# Nanobody design against an HTH hxlR-type protein

The target is an HTH hxlR-type domain-containing protein from Actinomycetes.

Target sequence: MTQREPDAGAILPYCPYFDAATRMLGRRWAATVLRVLVVGPARFSDIAAAIPGMTDKLLSQRLKDLEVEGMVERRVDPGPPVRVDYRLTEKGAALSKVLLALNRWALRWVEPVAH

Starting nanobody, numbered sequentially along the chain: DVQLVESGGGLVQAGGSLRLSCAASGFTLSDYVMYWGRQAPGKGREWVSGISDVLGLTAYASSVKGRFTISRDNAKNTLYLQMNNLKPEDTALYYCARADDGGSFEYNSYWGQGTQVTVSS

Computed backbone of the complex, before any changes:
């Protein structure tokens, strides 16, 4: 089993776990979808409405990608009427503080792209 | 010590309104994602609403959207849930919760003791 934490006295110039995490979060809208879900479960349409310029096709693909990564789960409540929502898994929830910290940093330092 | 104390529950007729309060102590409320949840007899906990830490973004369960409003007063370190047009199916013990580091409504959250809301026909 691969060690998930570096030794206390070592600093690696390359961390494959960090690289993998940033590649996952770097997909278009992936981190933003996760951030929407930090506040709570949401239906597909609620997530789409929360993200300007989101298309149903792209949102569907991002949610599928995030499910494969174990970050998001799709939940079906079978009662009448059937309800479907998306929510963070335990793995996804563990990233919540990181996403909110990135948001706070971005509010101070980043100029949004005007297009 | 971290403490969440809910109040404002009670008996109300269908169509009525209540405002729940959650007084927080031992931490600054606006530094955390906060939730309201509820638990009806014989059921598991159900997420009702959430509010994010910095931006104050809110979200609601579909069953309460348009009827309930989450808010906070940072000066009083208090979270609120305004509940309008109450229905008998809203009958439950209502809790506020704080997401711990790496937490969500379902994982690693700290819960208050709750306040009972009973909606009669």
């Amino acid at each position: 089993m691969t060690q998930r934490e570096p030794d206390a006295g070592a600093i690696l110039p390359y961390c494959p776990y960090f690289d993998a995490a940033t590649r996952m979060l770097g997909r278009r809208w992936a981190a933003t979808v996760l951030r929407v879900l930090v506040v709570g479960p949401a239906r597909f349409s609620d997530i789409a409405a929360a993200i300007p310029g989101m298309t149903d096709k792209l949102l569907s693909q991002r949610l599928k990608d995030l499910e494969v990564e174990g970050m998001v789960e799709r939940r079906v409540d079978p009662g009448p009427p059937v309800r479907v929502d998306y929510r963070l898994t335990e793995k996804g929830a563990a990233l919540s503080k990181v996403l909110l910290a990135l948001n706070r940093w971005a509010l101070r330092w980043v100029e949004p792209v005007a297009h | 010590d971290v403490q969440l104390v809910e109040s404002g529950g009670g008996l109300v007729q269908a169509g009525g309104s209540l405002r729940l309060s959650c007084a927080a102590s031992g931490f600054t409320l606006s530094d955390y994602v906060m939730y309201w949840g509820r638990q009806a007899p014989g059921k598991g906990r159900e997420w009702v609403s959430g509010i994010s830490d910095v931006l104050g973004l809110t979200a609601y369960a579909s069953s309460v959207k348009g009827r309930f409003t989450i808010s906070r007063d940072n000066a009083k370190n208090t979270l609120y849930l305004q509940m309008n047009n109450l229905k008998p199916e809203d009958t439950a013990l209502y809790y506020c919760a704080r997401a711990d580091d790496g937490g969500s409504f379902e994982y690693n959250s700290y819960w208050g003791q709750g306040t009972q809301v009973t909606v009669s026909s």

All structures and binding outcomes here are computed, not measured.

## CDR3 and the target's strands

Design 1 makes Glu106Tyr in CDR3, where the glutamate forms salt bridges with the target's strand residues Arg75 and Arg87 but lies near its like-charged Glu73. The mutation is predicted to be tolerated, without gain, so the starting nanobody remains the working design. Tyr106 rests against target Pro41 and Arg87. New packing and relief of repulsion may offset the lost salt bridges.

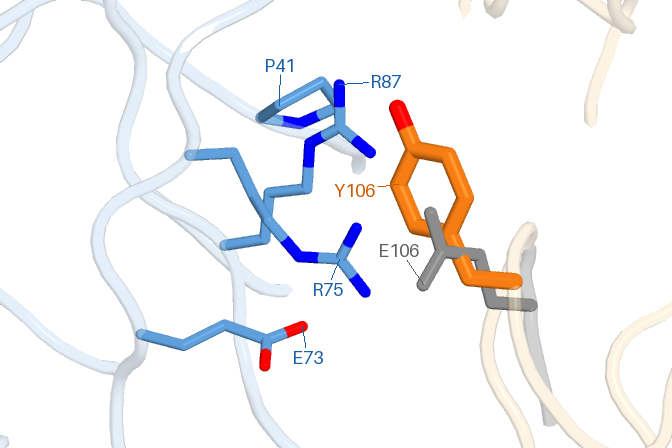
Glu106Tyr, with the old side chain in gray, the new one in orange, and target Pro41, Glu73, Arg75 and Arg87 in blue. In every panel, a dashed line is a polar contact in that particular model; a bond that most other predictions lack is treated as absent in the text.

Design 2 combines Tyr32Gln in CDR1 with Gly103Phe and Glu106Gln in CDR3. Tyr32 has no steady partner, Gly103 grazes target Ala93 and Ser96, and Glu106 pairs with the arginines. Computed binding goes down, and the set is dropped. The complex cannot be modelled reliably, so the cause stays open.

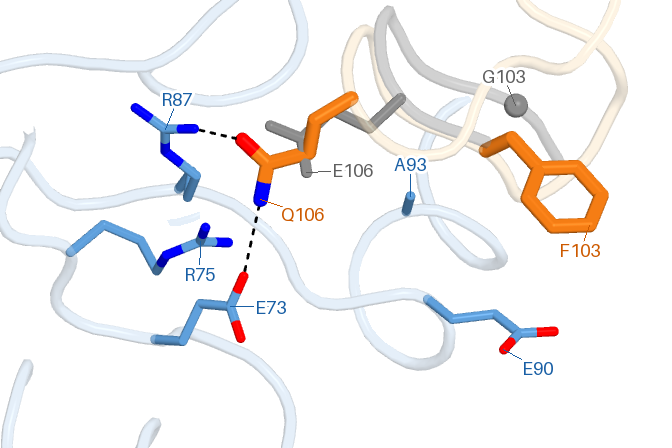
Glu106Gln and Gly103Phe with target Glu73, Arg75, Arg87, Glu90 and Ala93.

## CDR1, CDR2 and the hydrophobic surface

Design 3 makes Val33Ile in CDR1, where the valine just reaches target Val38, Val39 and Leu100. It scores level with the working design and is not kept. The longer isoleucine fits against these residues, but binder Tyr35 loses its hold on target Val38 and Val39, suggesting that one contact is traded for another.

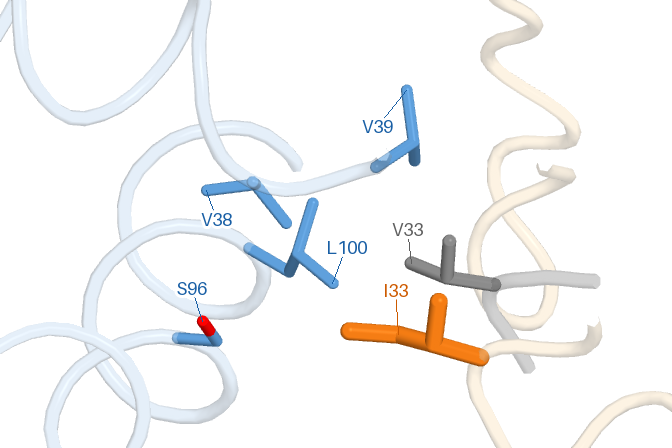
Val33Ile with target Val38, Val39, Ser96 and Leu100.

Design 4 makes Leu55Tyr in CDR2, where the leucine lies against Leu107 on a target helix. The mutation is predicted to improve binding and enters the working design. Tyr55 keeps the same partner, while binder Val33 and Trp47 gain packing with target Val39, and binder Val54 with target Leu100. The larger ring may help by seating the surrounding hydrophobic surface more snugly.

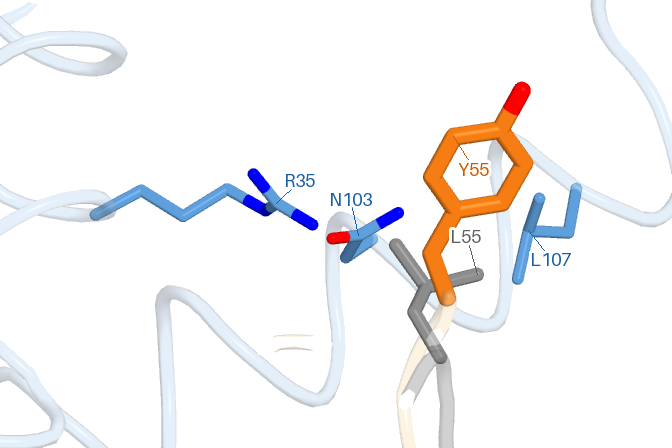
Leu55Tyr with target Arg35, Asn103 and Leu107.

## The target's Val39 loop and neighboring helices

Design 5 carries Tyr35Gln, Asp53Gln and Tyr107His, one in each CDR. Tyr35 hydrogen-bonds to the backbone of target Val38 and leans on Val39, Asp53 pairs with target Arg104, and Tyr107 contacts target Thr89 and Glu90. The design scores far below the working design. With no dependable model of the complex, lost aromatic packing and lost charge pairing both remain plausible causes.

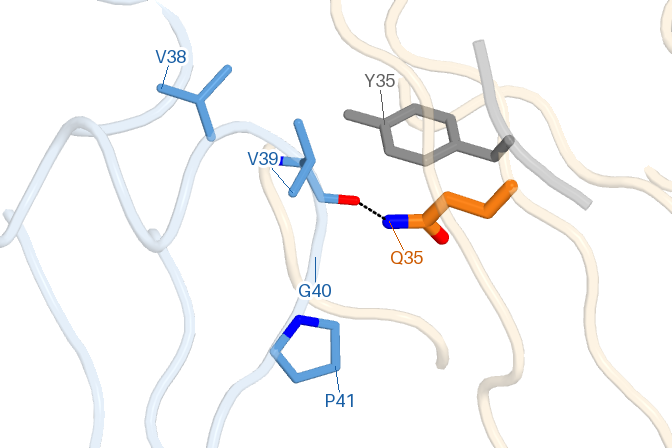
Tyr35Gln with target Val38, Val39, Gly40 and Pro41.

Design 6 pairs Leu57Thr in CDR2 with Asn108Lys in CDR3. Leu57 sits against target Arg35 and Val39, while Asn108 brushes target Glu90. The pair is predicted to be very damaging, and the binder's placement becomes uncertain. Threonine may be too short and polar to replace leucine, though the lysine could also contribute.

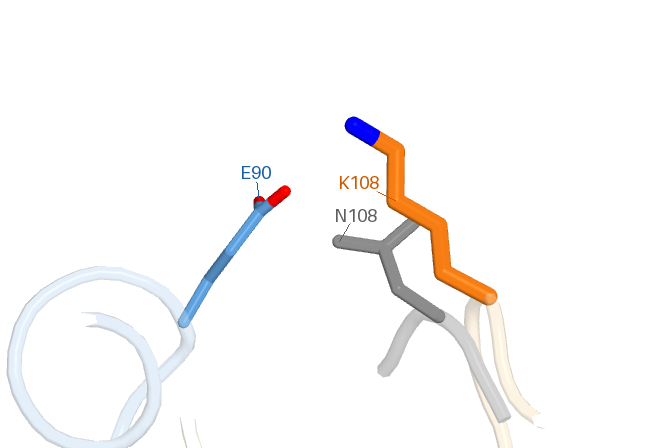
Asn108Lys, overlaid on the earlier design's pose, with target Glu90.

Design 7 introduces Tyr35Trp, Val54Glu and Gly102Asn. Tyr35 holds target Val38 and Val39, Val54 meets the target helix at Leu100, Asn103 and Arg104, and CDR3's Gly102 skims target Glu90, Ala93 and Ala94. Computed binding falls sharply, and no trustworthy arrangement emerges. Crowding or a partly buried charge could be responsible, but the mutations cannot be separated.

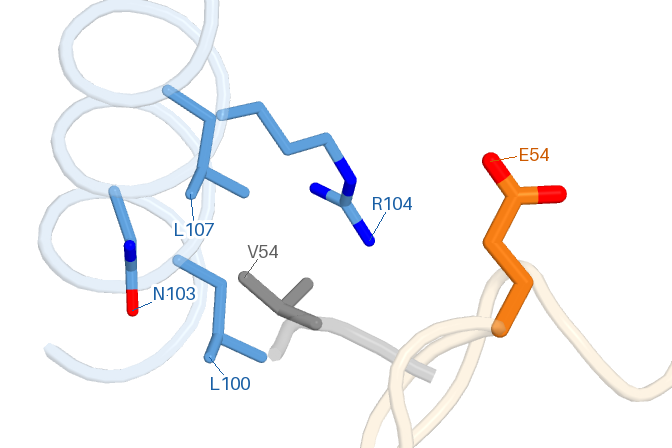
Val54Glu, overlaid on the earlier design's pose, with target Leu100, Asn103, Arg104 and Leu107.

Design 8 makes only Asp101Trp in CDR3, where the aspartate lies along the target's helical Lys97 and forms a salt bridge with it. This is predicted to impair binding severely. The ring cannot be located with confidence; in this particular sequence, it apparently fails to make up for the lost charge pair.

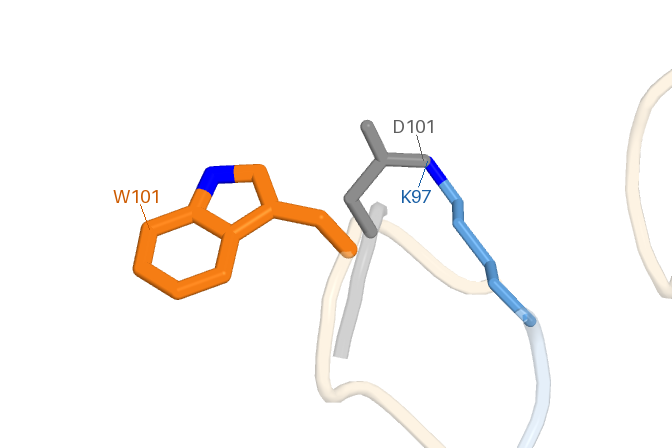
Asp101Trp with target Lys97.

Design 9 makes Gly50Phe and Thr58Phe in CDR2, both at the fringe of target Val39. It scores far below the working design and yields no reliable complex. A ring may not fit where glycine sat, although neither mutation is tested alone.

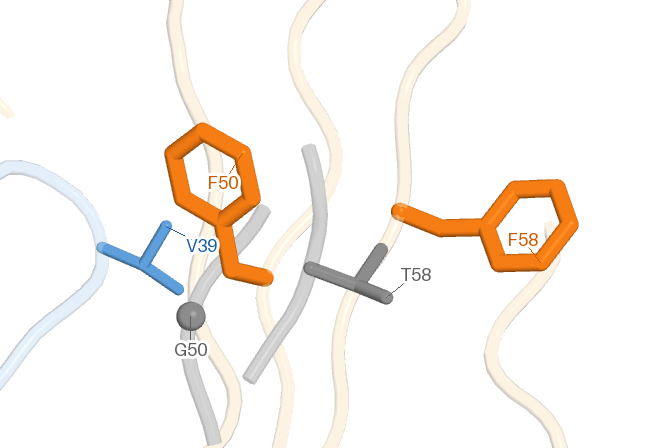
Gly50Phe and Thr58Phe with target Val39.

## Along the helix from target Ala93 to Leu107

Design 10 makes Gly103Lys in CDR3, where the glycine grazes target Ala93. The mutation is predicted to be harmful, so the working design still carries only Leu55Tyr. Lysine finds no firm partner. Binder Asp53 gains packing with target Arg104, but binder Trp47, Val54 and Tyr55 lose theirs with target Val39, Arg104 and Leu107, respectively. The cost seems to come from a shift across the interface.

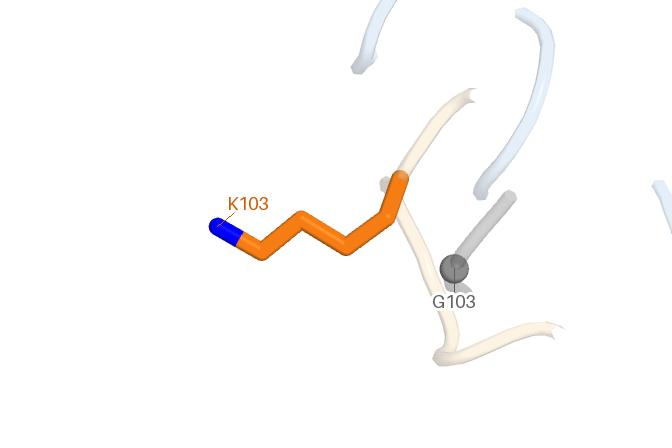
Gly103Lys, with no target residue near enough to draw.

Design 11 combines Ser52Ala in CDR2 with Gly103Lys. Ser52 lightly contacts target Val39 and Leu100, and Gly103 is near target Ala93. Computed binding goes up, and both mutations join the working design. Ala52 nestles against target Leu100, while Lys103 stays peripheral. Binder Glu106 is no longer close to target Glu73, and binder Tyr107 leaves target Thr89 and Glu90. Since the lysine alone scores lower, the credit goes to Ser52Ala, probably because a methyl group suits this nonpolar spot better than a hydroxyl.

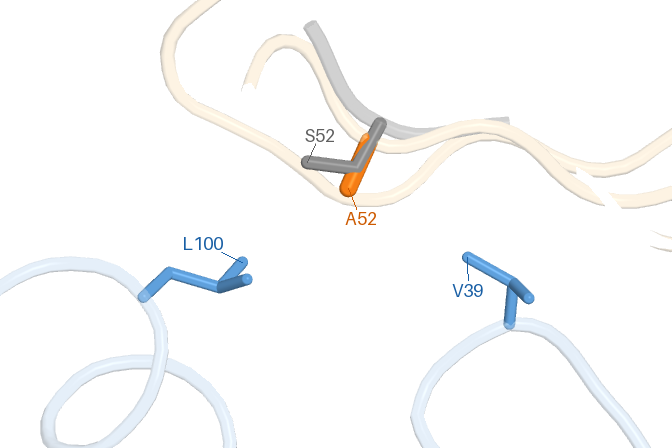
Ser52Ala with target Val39 and Leu100.

Design 12 makes Tyr35Asp and Val54Gln. Tyr35 rests on target Val39; Val54 contacts target Leu100, Asn103 and Arg104, and its backbone hydrogen-bonds to target Arg35. The pair is predicted to be strongly damaging, with no settled binding geometry. Placing polar groups against hydrophobic target residues is a likely cause.

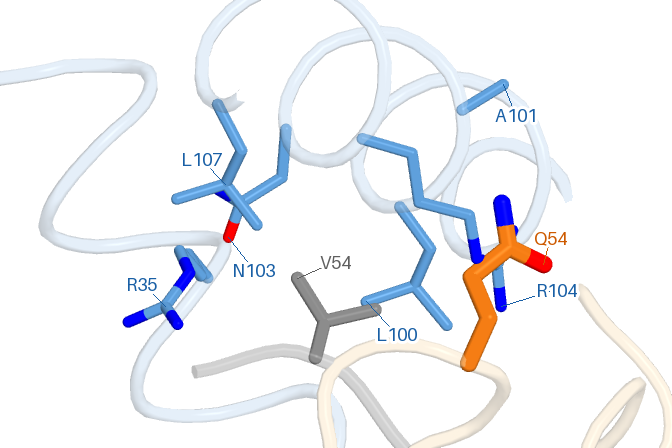
Val54Gln, overlaid on the earlier design's pose, with target Arg35, Leu100, Ala101, Asn103, Arg104 and Leu107.

Design 13 makes Ile51Phe and Val54Asp in CDR2. Ile51 is marginal to target Val39, and Val54 has the contacts just described. The result scores below the working design. Phe51 remains marginal, while Asp54 adds a salt bridge to target Arg35 and a hydrogen bond to Asn103 but loses packing with Arg104. These bonds may not repay the cost of stripping water from a carboxylate, or Phe51 may disturb the binder itself.

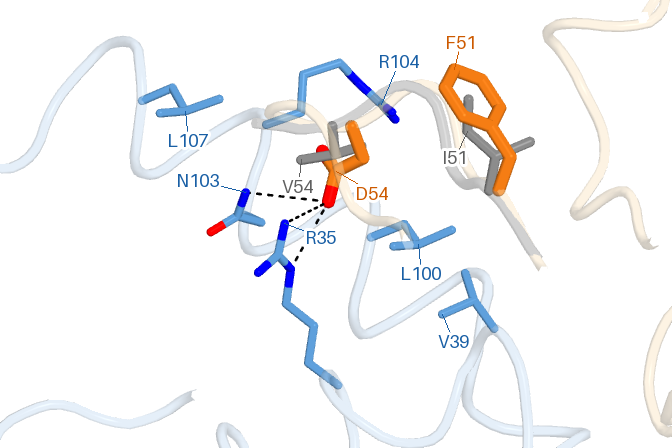
Val54Asp and Ile51Phe with target Arg35, Val39, Leu100, Asn103, Arg104 and Leu107.

## CDR2, CDR3 and the target's basic residues

Design 14 combines Val54Glu, Tyr55Trp and Asp101Tyr. The old residues line the target helix: Val54 around Leu100, Tyr55 at Leu107 and Asp101 at Lys97. Computed binding drops steeply. Trp55 retains target Leu107 and Tyr101 lies against target Ser96 and Lys97, but Glu54 has no stable partner. Binder Ala52 also leaves target Leu100, although binder Asp53 gains a salt bridge to target Arg35. Loosened packing around position 54 is a plausible explanation.

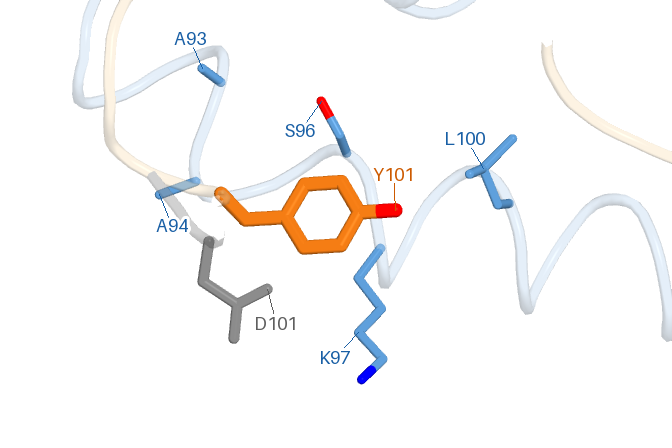
Asp101Tyr with target Ala93, Ala94, Ser96, Lys97 and Leu100.

Design 15 combines Thr58Tyr, Asp101Trp and Tyr107Asn. Thr58 brushes target Val39, Asp101 pairs with target Lys97, and Tyr107 now lacks a steady contact. The set is predicted to be advantageous and enters the working design. Trp101 lies across target Ser96 and Lys97, whereas Tyr58 stays marginal and Asn107 has no lasting partner. Asp101Trp alone scores far lower in design 8, so its effect appears to depend on the surrounding sequence, in a way the contacts do not explain.

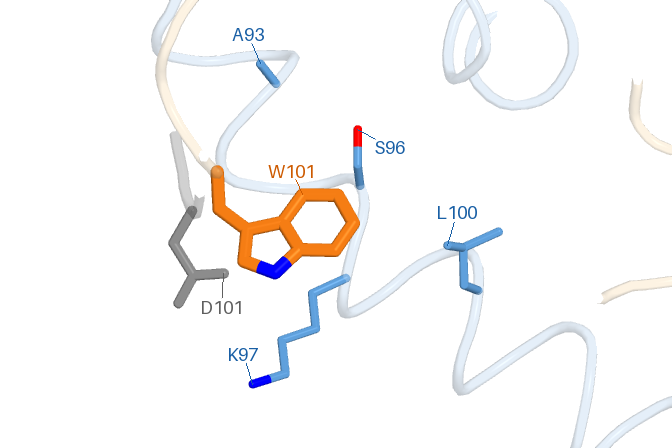
Asp101Trp with target Ala93, Ser96, Lys97 and Leu100.

Design 16 makes Asp53Gln, Tyr58Phe and Glu106Gln. Asp53 only grazes target Arg104, Tyr58 skims target Val39, and Glu106 bridges target Arg75 and Arg87. It scores far below the working design. Neither glutamine holds a target contact, and Phe58 stays peripheral. Removing negative charge opposite arginines, with no new packing in return, may account for the drop.

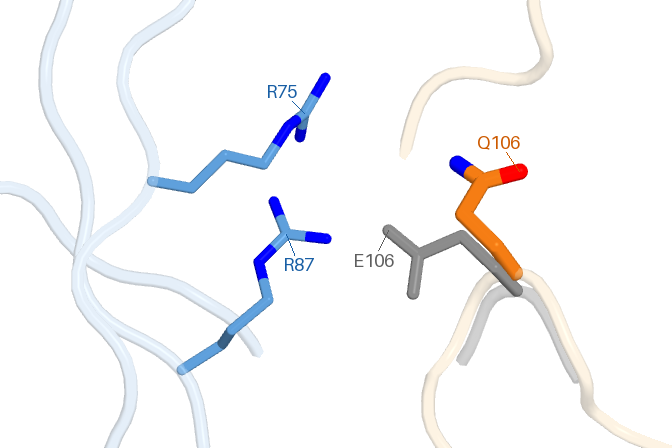
Glu106Gln with target Arg75 and Arg87.

## The interface as a whole

Design 15 is the best overall, carrying Ser52Ala, Leu55Tyr, Thr58Tyr, Asp101Trp, Gly103Lys and Tyr107Asn. It scores far above the start, and its interface is predicted with moderate confidence.

Final nanobody: DVQLVESGGGLVQAGGSLRLSCAASGFTLSDYVMYWGRQAPGKGREWVSGIADVYGLYAYASSVKGRFTISRDNAKNTLYLQMNNLKPEDTALYYCARADWGKSFENNSYWGQGTQVTVSS

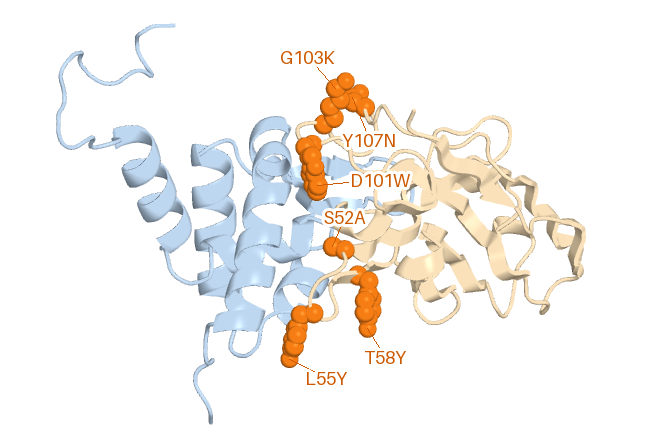
The final complex, with the target in pale blue, the binder in pale orange and side chains that differ from the start as orange spheres.

The predictions favor a binder that covers target Val39 with hydrophobic and aromatic side chains, here Val33, Tyr35, Leu57 and framework Trp47. Along the target helix from Leu100 to Leu107, they favor small, nonpolar Ala52, nonpolar Val54 and aromatic Tyr55. Salt bridges join binder Lys65 to target Asp46 and binder Glu106 to target Arg75 and Arg87, though tyrosine is tolerated at 106 in the starting sequence. Opposite target Lys97, position 101 takes aspartate, or tryptophan when the other final mutations accompany it.

The predictions argue against polar or acidic residues at binder position 54, replacing Tyr35 or Leu57, bulk at 50, and glutamine at 53 or 106, although each warning rests on combined mutations. They also disfavor Asp101Trp or Gly103Lys introduced alone, so each is best judged together with the rest of the sequence.